# Fitting a minibinder to the aromatic groove of YdeE

The chemical problem at this site is to cover a largely greasy, aromatic surface while satisfying the polar and charged groups around it. The target is YdeE from Bacillales, a predicted transcriptional regulator with an AraC-type DNA-binding domain, and the binder is a helical protein of 63 residues. All structures and binding outcomes here are computed, not measured.

Target sequence: MSETKLPDMTVKDLDELKLVGFRVLCAGDDYINEIPKASSRLSARMKEIKRVVSPVHQYGAFVVEGDEDDNDGYWVCVEVEEVEDIPPDMVTLTVPPQKYAVTRHRGNNKKIMDAYDELHRWINEHHYTRLKNQWHIEKFNSWMDAENVDVELYDTISD

Starting binder: MISEEVRAEFYKVADEFMERAEEVRKEYEATGGKDPELLEELLILQSAAMLASAFIFHHYKNN

Folding the sequences together gives this model.
Amino acid sequence: MSETKLPDMTVKDLDELKLVGFRVLCAGDDYINEIPKASSRLSARMKEIKRVVSPVHQYGAFVVEGDEDDNDGYWVCVEVEEVEDIPPDMVTLTVPPQKYAVTRHRGNNKKIMDAYDELHRWINEHHYTRLKNQWHIEKFNSWMDAENVDVELYDTISD
Amino acid sequence: MISEEVRAEFYKVADEFMERAEEVRKEYEATGGKDPELLEELLILQSAAMLASAFIFHHYKNN
Repeated sequence: MSETKLPDMTVKDLDELKLVGFRVLCAGDDYINEIPKASSRLSARMKEIKRVVSPVHQYGAFVVEGDEDDNDGYWVCVEVEEVEDIPPDMVTLTVPPQKYAVTRHRGNNKKIMDAYDELHRWINEHHYTRLKNQWHIEKFNSWMDAENVDVELYDTISD
Repeated sequence: MISEEVRAEFYKVADEFMERAEEVRKEYEATGGKDPELLEELLILQSAAMLASAFIFHHYKNN
């Protein structure tokens, strides 16, 4: 039996999310470089985005089996109350109301993979189905210090 | 599923990222905080939390 306690997992229904930021779409090997670059660009250009929800969270959004021209890639964004006058080189993403299995990871970024494994195991044990063709969300509460990441992982599910 | 080999690869990349960040931080401070290219590189490296997300997303897309 593992001494490591599984964090509490929960199911949440979220309302619509309106996101503004950057879409990263590149060769698979390039995501490890391009996603951090997009995060840095978003942080540097946050003042250009109107109506950002406070407190600010960085959102990652992606579709696991994204194979349509407009849903492939990884979005690095902030949430806005309304989309207003976005810079021409930024994108918007509206995530519809969805049901998620959710876990929160706090600590070293190296352990995020363990958090995902635990979440996926929990989903399977509770007989939920992951909807890999729908938007999945990573909501960061703290992301600038690799030793002290605070992220909520949202896997989209159905009963 | 994420294998032990993928985890080890991620840990290695994450460690290299953090070592590079420390080197760049020292270099940036040595310029008196005045080199915009070093600042940009430092900000990218300080987004290290996104490295886990990028690695996991890559794993999903290729497996």

The binder's third helix lies against target residues including Ile32, Tyr74, Met113 and Phe140, while its first helix runs past the target's Asn109, Lys110, Asp114 and Asp117. Each step makes two binder edits to the parent sequence, meaning the best design so far.

## Step 1: Ala14 and Met50

With glutamine in place of Ala14 and phenylalanine in place of Met50, predicted binding rises sharply. Gln14 trades alanine's contact with target Lys110 for a hydrogen bond to Asn109. Met50 touches the target's Ile35, Pro36, Tyr74 and Phe140; the ring gives up Pro36 but adds Ser39, Gln58, Val76 and Trp143, apparently filling this aromatic pocket better. Either edit could be responsible, and both enter the parent sequence.

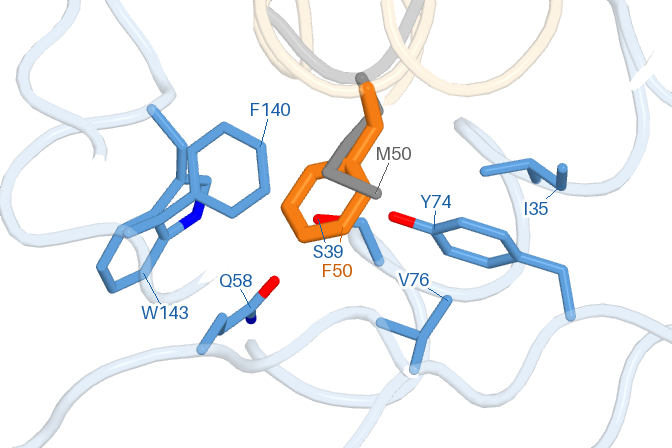
Phenylalanine (new, orange) in place of Met50 (old, gray), with target residues in blue, including Ile35, Tyr74, Phe140 and Trp143. Dashes in these pictures mark polar contacts in a single prediction; the text counts only contacts that most of the models share.

## Step 2: Ser47 and Phe57

Isoleucine in place of Ser47, with tryptophan in place of Phe57, is predicted to impair binding severely. No reliable complex emerges, so there are no new contacts to read. In the parent, Ser47 rests on target Pro36 and Phe57 sits among Tyr31, Phe62, Gly73 and Tyr74. Either larger side chain may crowd its site, and neither is kept.

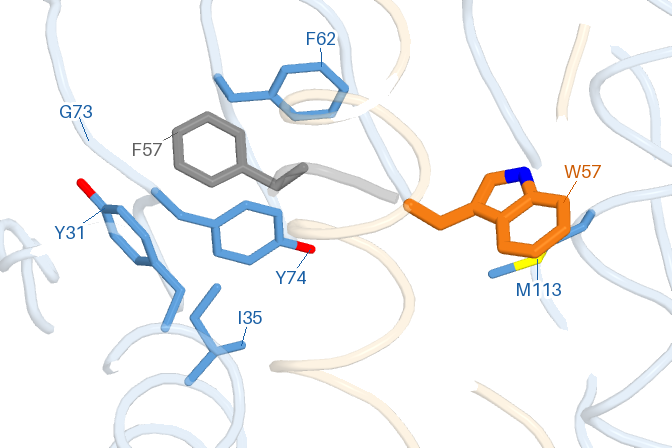
Tryptophan in place of Phe57, laid onto the parent's pose, near target Tyr31, Phe62 and Tyr74.

## Step 3: Phe10 and Ala52

Predicted affinity for the variant with isoleucine in place of Phe10 and arginine in place of Ala52 goes down steeply. Again the binder's placement is uncertain. The parent's Phe10 covers target Asn109 and Met113, while Ala52 only grazes Asn109 and Ile112. Losing the ring or forcing a long charged chain beside Ile112 could each be costly. The parent stands.

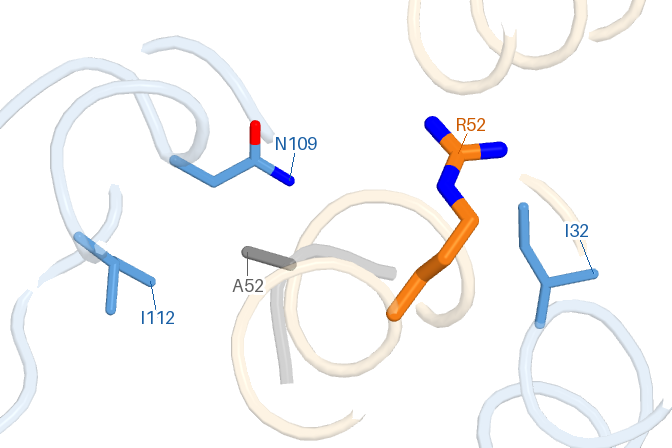
Arginine in place of Ala52, beside target Ile32, Asn109 and Ile112.

## Step 4: Tyr11 and Ala48

This variant has aspartate in place of Tyr11 and glycine in place of Ala48, and its computed affinity is lower than the parent's. Asp11 still touches target Lys110 but loses tyrosine's hydrogen bond to that backbone, and no salt bridge compensates. Gly48 keeps the main-chain hydrogen bonds to target Asn109 and Trp143 but no longer reaches Ala146. Glycine's flexibility may also loosen the start of the third helix. Both edits are dropped.

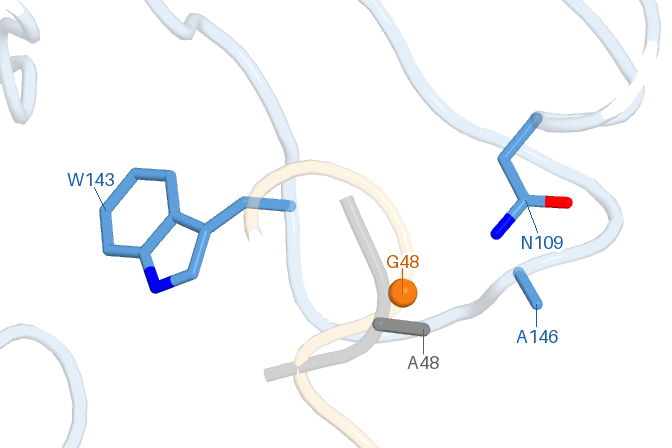
Glycine in place of Ala48, with target Asn109, Trp143 and Ala146.

## Step 5: Arg7 and Tyr60

With proline in place of Arg7 and arginine in place of Tyr60, the binder is expected to rank far below the parent. The model cannot dock it convincingly. Proline cannot reproduce Arg7's salt bridges to target Asp114 and Asp117, and it tends to disrupt helices. The other edit removes a ring that lies against target Phe62 and Val64. Neither goes forward.

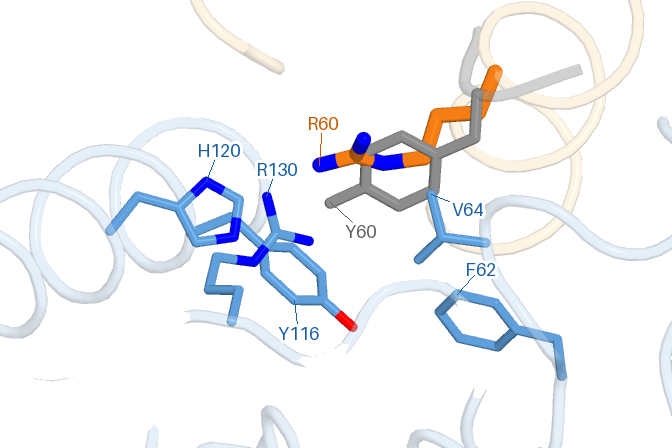
Arginine in place of Tyr60, near target Phe62, Val64, Tyr116 and His120.

## Step 6: Tyr11 and Phe17

Once isoleucine is in place of Tyr11 and arginine in place of Phe17, the binder is predicted to hold the target much more tightly. Phe17 hardly reaches target Asn33, whereas Arg17 hydrogen-bonds to it and to the backbone of Ile32, which suggests that this polar edge suits a long donor. Ile11 still leans on target Lys110 without tyrosine's hydrogen bond, so losing that bond may not explain step 4. Binder Tyr60 also settles against target Tyr116 and His120. Both edits join the parent.

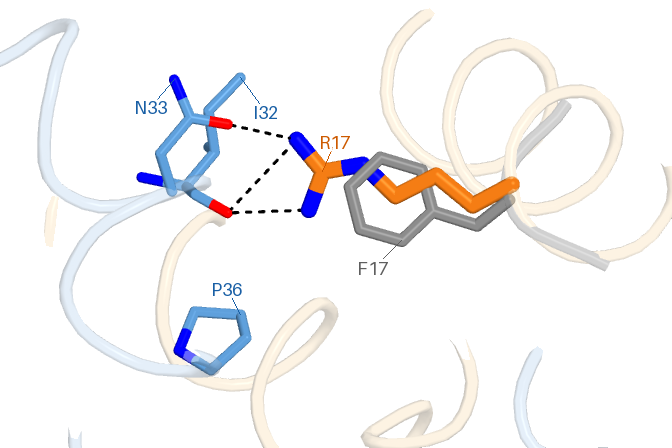
Arginine in place of Phe17, with target Ile32, Asn33 and Pro36.

## Step 7: Arg7 and Ala49

With phenylalanine in place of Arg7 and isoleucine in place of Ala49, predicted binding falls sharply. No trustworthy pose remains. The parent's Ala49 tucks against target Phe140, Trp143 and Val149, with a main-chain hydrogen bond to Trp143, and a branched side chain may not fit there. Phenylalanine also removes the charge facing the two target aspartates. The parent is unchanged.

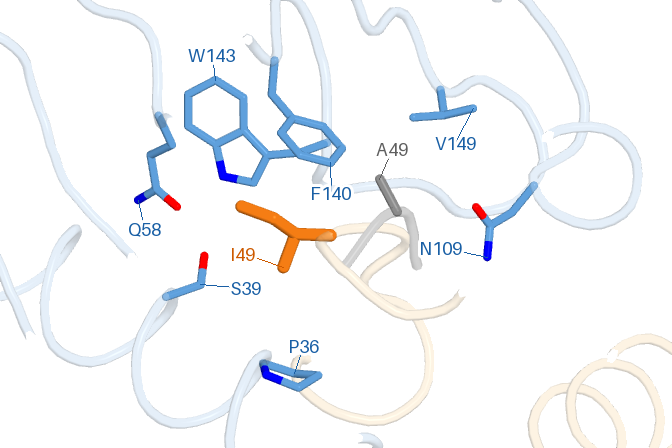
Isoleucine in place of Ala49, among target residues including Phe140, Trp143 and Val149.

## Step 8: Met1 and Ile44

Leucine in place of Met1, with lysine in place of Ile44, makes little difference to predicted binding. Leu1 touches target Asp117 as methionine does. Lys44 keeps contact with target Lys37 and exchanges Pro36 for Asn33. Nearby, binder Glu40 gains salt bridges to target Lys37 and Arg41, while binder Ser47 leaves Pro36. The gains and losses seem to cancel, and the parent is retained.

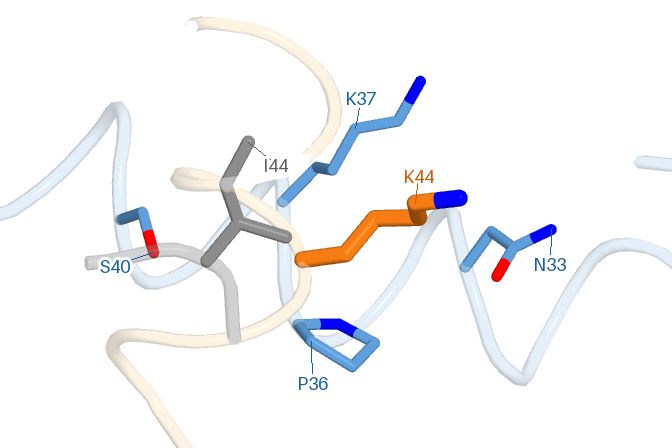
Lysine in place of Ile44, with target Asn33, Pro36, Lys37 and Ser40.

## Step 9: Ile2 and Phe57

Predicted affinity for the variant with leucine in place of Ile2 and valine in place of Phe57 drops a long way. Leu2 still meets target Met113, but its backbone hydrogen bond to Asp117 is gone, and the binder's Met1, Arg7 and Ile11 each lose a contact. Val57 reaches target Tyr31, Phe62 and Tyr74 but not Gly73. Taken with step 2, this suggests a pocket sized for phenylalanine, though neither step isolates it. Both edits are discarded.

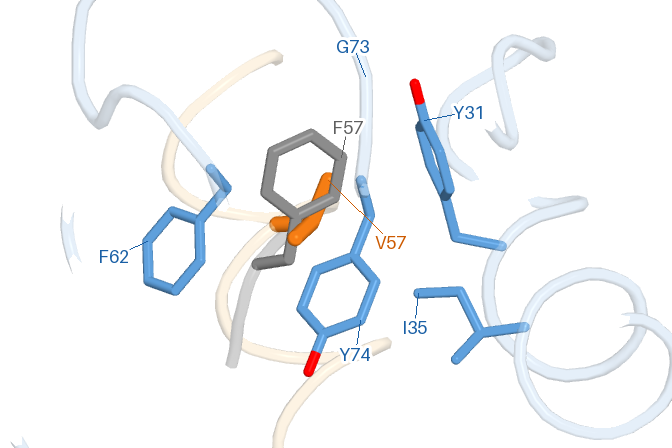
Valine in place of Phe57, with target Tyr31, Phe62, Gly73 and Tyr74.

## Step 10: Ala49 and His58

Here the binder carries isoleucine in place of Ala49 and aspartate in place of His58, and its modelled affinity is far below the parent's. As in step 7, an Ile49 variant finds no dependable binding mode, this time with Arg7 intact, which strengthens the suspicion of crowding. However, His58 rests on target Gly28, and a carboxylate there could be repelled by neighbouring Asp29. Neither edit is kept.

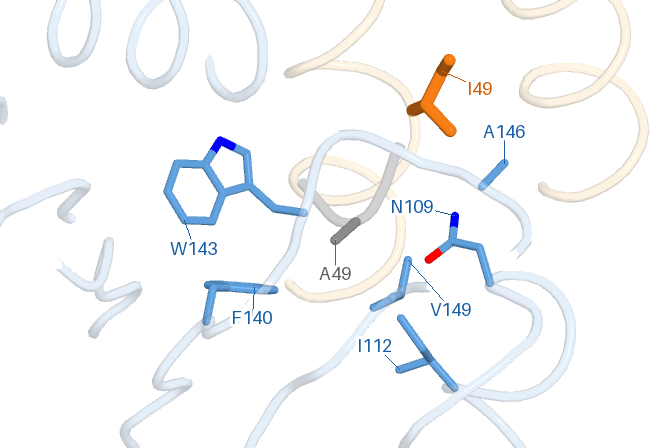
Isoleucine in place of Ala49, laid onto the parent's pose, near target Phe140, Trp143 and Val149.

## Step 11: Phe10 and Ile44

With leucine in place of Phe10 and valine in place of Ile44, the binder is predicted to rank well below the parent. Phe10 lies against target Asn109 and Met113, but Leu10 merely brushes Ile32 and Met113. The binder shifts, and its Ala48 loses both the hydrogen bond to Asn109 and the contact with Ala146. Since Val44 preserves isoleucine's contacts with target Pro36 and Lys37, the missing ring is the likelier cause. The parent stays.

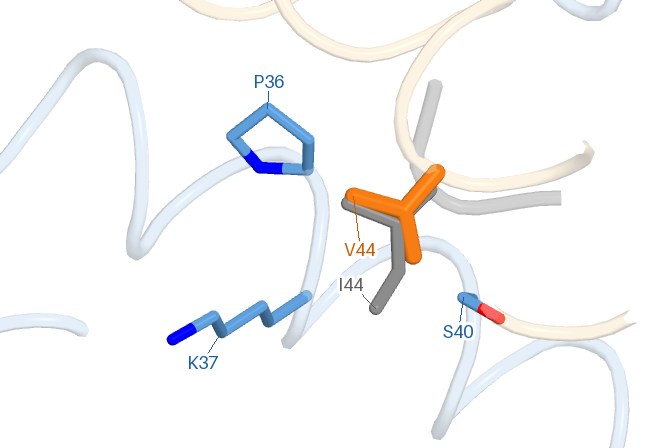
Valine in place of Ile44, with target Pro36, Lys37 and Ser40.

## Step 12: Ala49 and Ile56

Given valine in place of Ala49 and valine in place of Ile56, the binder is expected to bind much more loosely. Val56 keeps the same target partners, Met113 and Tyr116. Val49 picks up target Asn109 but loses Phe140, and the main-chain hydrogen bonds from binder residues 48 and 49 to Trp143 both disappear. Binder Phe50 also parts from Tyr74. Two extra methyl groups seem enough to unseat this end of the helix, and the pair is set aside.

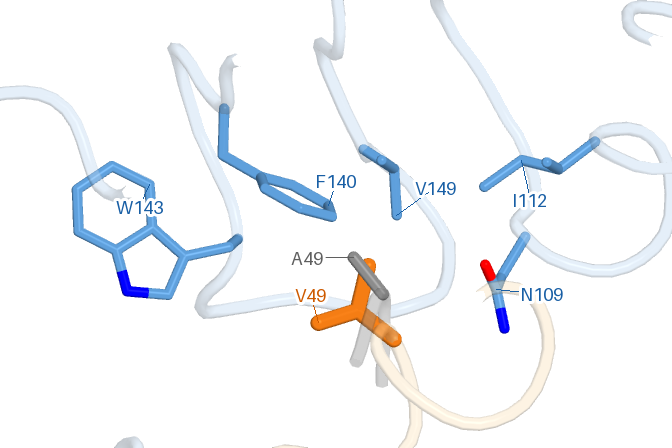
Valine in place of Ala49, with target Asn109, Phe140, Trp143 and Val149.

## Step 13: Arg7 and Ala49

With leucine in place of Arg7 and leucine in place of Ala49, computed binding falls steeply. The complex cannot be modelled with confidence. Leucine branches farther from the backbone than valine or isoleucine, so the trouble in the niche by target Trp143 may simply be volume. Arg7's salt bridges are sacrificed too, which clouds the reading. The parent carries on unchanged.

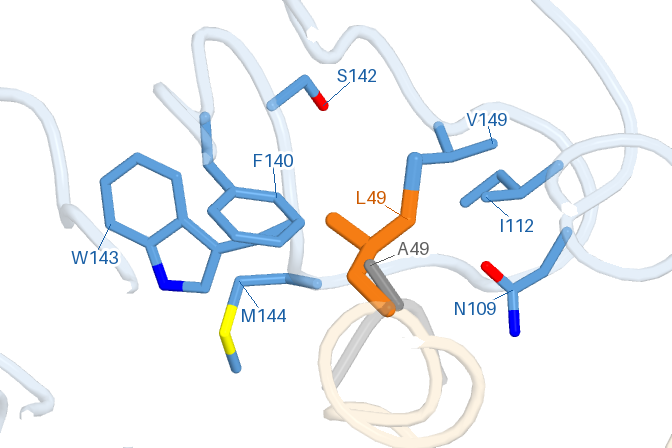
Leucine in place of Ala49, near target Phe140, Ser142, Trp143 and Val149.

## Step 14: Gln46 and Ala48

Leucine in place of Gln46, with methionine in place of Ala48, is predicted to improve binding. Gln46 only skims target Trp143 and Met144, whereas Leu46 nestles against Met144. Met48 reaches Met144 as well, while preserving the Ala146 contact and both main-chain hydrogen bonds. Burying this greasy loop residue plausibly outweighs small losses elsewhere, such as binder Lys61's hydrogen bond to target Gly66. Both edits pass into the parent.

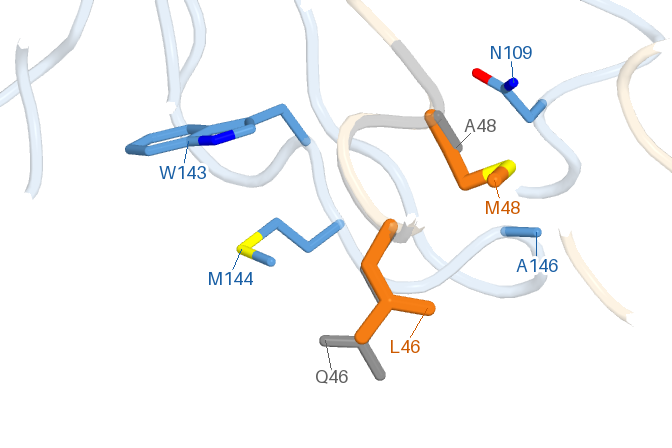
Leucine in place of Gln46 and methionine in place of Ala48, with target Asn109, Trp143, Met144 and Ala146.

## Step 15: Ala52 and Tyr60

Predicted affinity for the variant with leucine in place of Ala52 and glutamate in place of Tyr60 goes down. Leu52 adds target Met113 to alanine's contact with Ile112. Glu60 touches target Val64 and pairs with Arg130, but abandons Tyr116 and His120, while binder Leu46 slips off Met144. An exposed salt bridge may be poor payment for aromatic packing, or Leu52 may nudge the helix. Neither edit is retained.

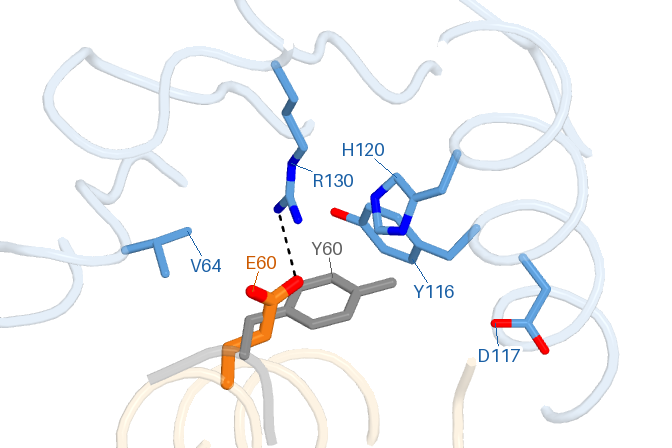
Glutamate in place of Tyr60, with target Val64, Tyr116, His120 and Arg130.

## Step 16: Arg7 and Ala54

For the variant with methionine in place of Arg7 and glycine in place of Ala54, computed affinity is greatly reduced relative to the parent. Met7 keeps the contact with target Met113 but forfeits both salt bridges. Gly54 scarcely reaches target Tyr31, Ile32 and Ile35, where alanine's methyl sits snugly, and it may destabilize the helix. Either loss could explain the result, and the parent is kept.

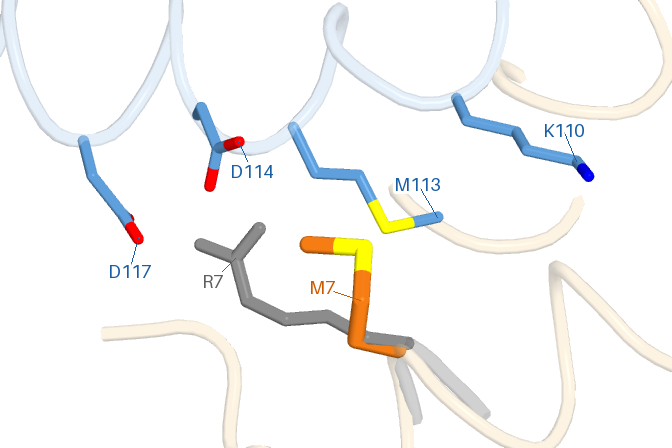
Methionine in place of Arg7, with target Lys110, Met113, Asp114 and Asp117.

## Step 17: Arg17 and Leu46

With glycine in place of Arg17 and phenylalanine in place of Leu46, the binder is expected to rank far below the parent. Gly17 makes no lasting contact, so the hydrogen bonds to target Ile32 and Asn33 vanish. Phe46 still touches target Met144, but binder Leu43 and Met48 lose it, and Met48 also loses its hydrogen bond to Trp143. The ring may be displacing its neighbours. Both edits are left behind.

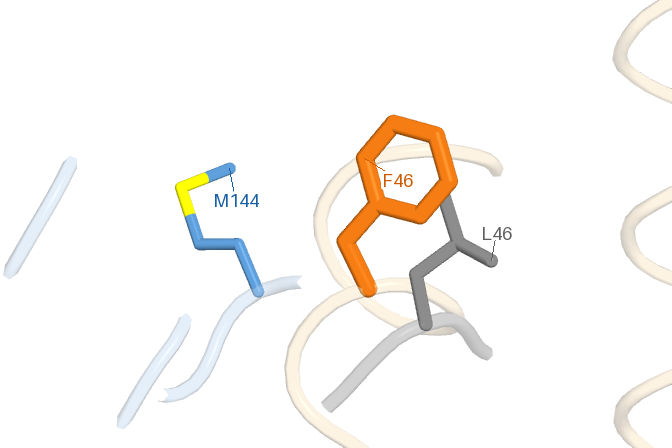
Phenylalanine in place of Leu46, beside target Met144.

## The resulting design

The best design is the parent from step 14, which carries Ile11, Gln14, Arg17, Leu46, Met48 and Phe50. Its interface is modelled confidently, and it is predicted to bind far better than the starting binder.

Final binder: MISEEVRAEFIKVQDERMERAEEVRKEYEATGGKDPELLEELLILLSMAFLASAFIFHHYKNN

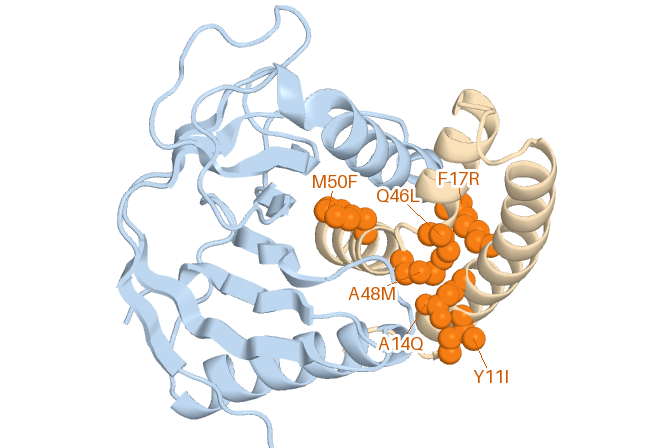
The final complex, with the target in pale blue, the binder in pale orange and the side chains that differ from the start as orange spheres.

## What the predictions favor

Because the edits come in pairs, these preferences are inferences. The third helix carries the core of the interface, and the predictions favor phenylalanine at binder position 50, in the pocket by target Phe140 and Trp143, and at 57, against Tyr31 and Phe62. Tyrosine suits position 60, and alanine suits 49, 52 and 54. Flexible nonpolar side chains at 46 and 48 cover target Met144 while leaving the main-chain hydrogen bonds to Trp143 intact.

On the first helix, the predictions favor Phe10 against target Met113, Ile11 against Lys110, and long polar side chains matched to the rim: Arg7 for Asp114 and Asp117, Gln14 for Asn109, and Arg17 for Asn33 and the Ile32 backbone. Positions 1 and 44 appear more forgiving. The changes to avoid are anything larger than alanine at 49, loss of the charge at 7, replacement of the rings at 10, 57 and 60, and glycine or proline in the contacting helices.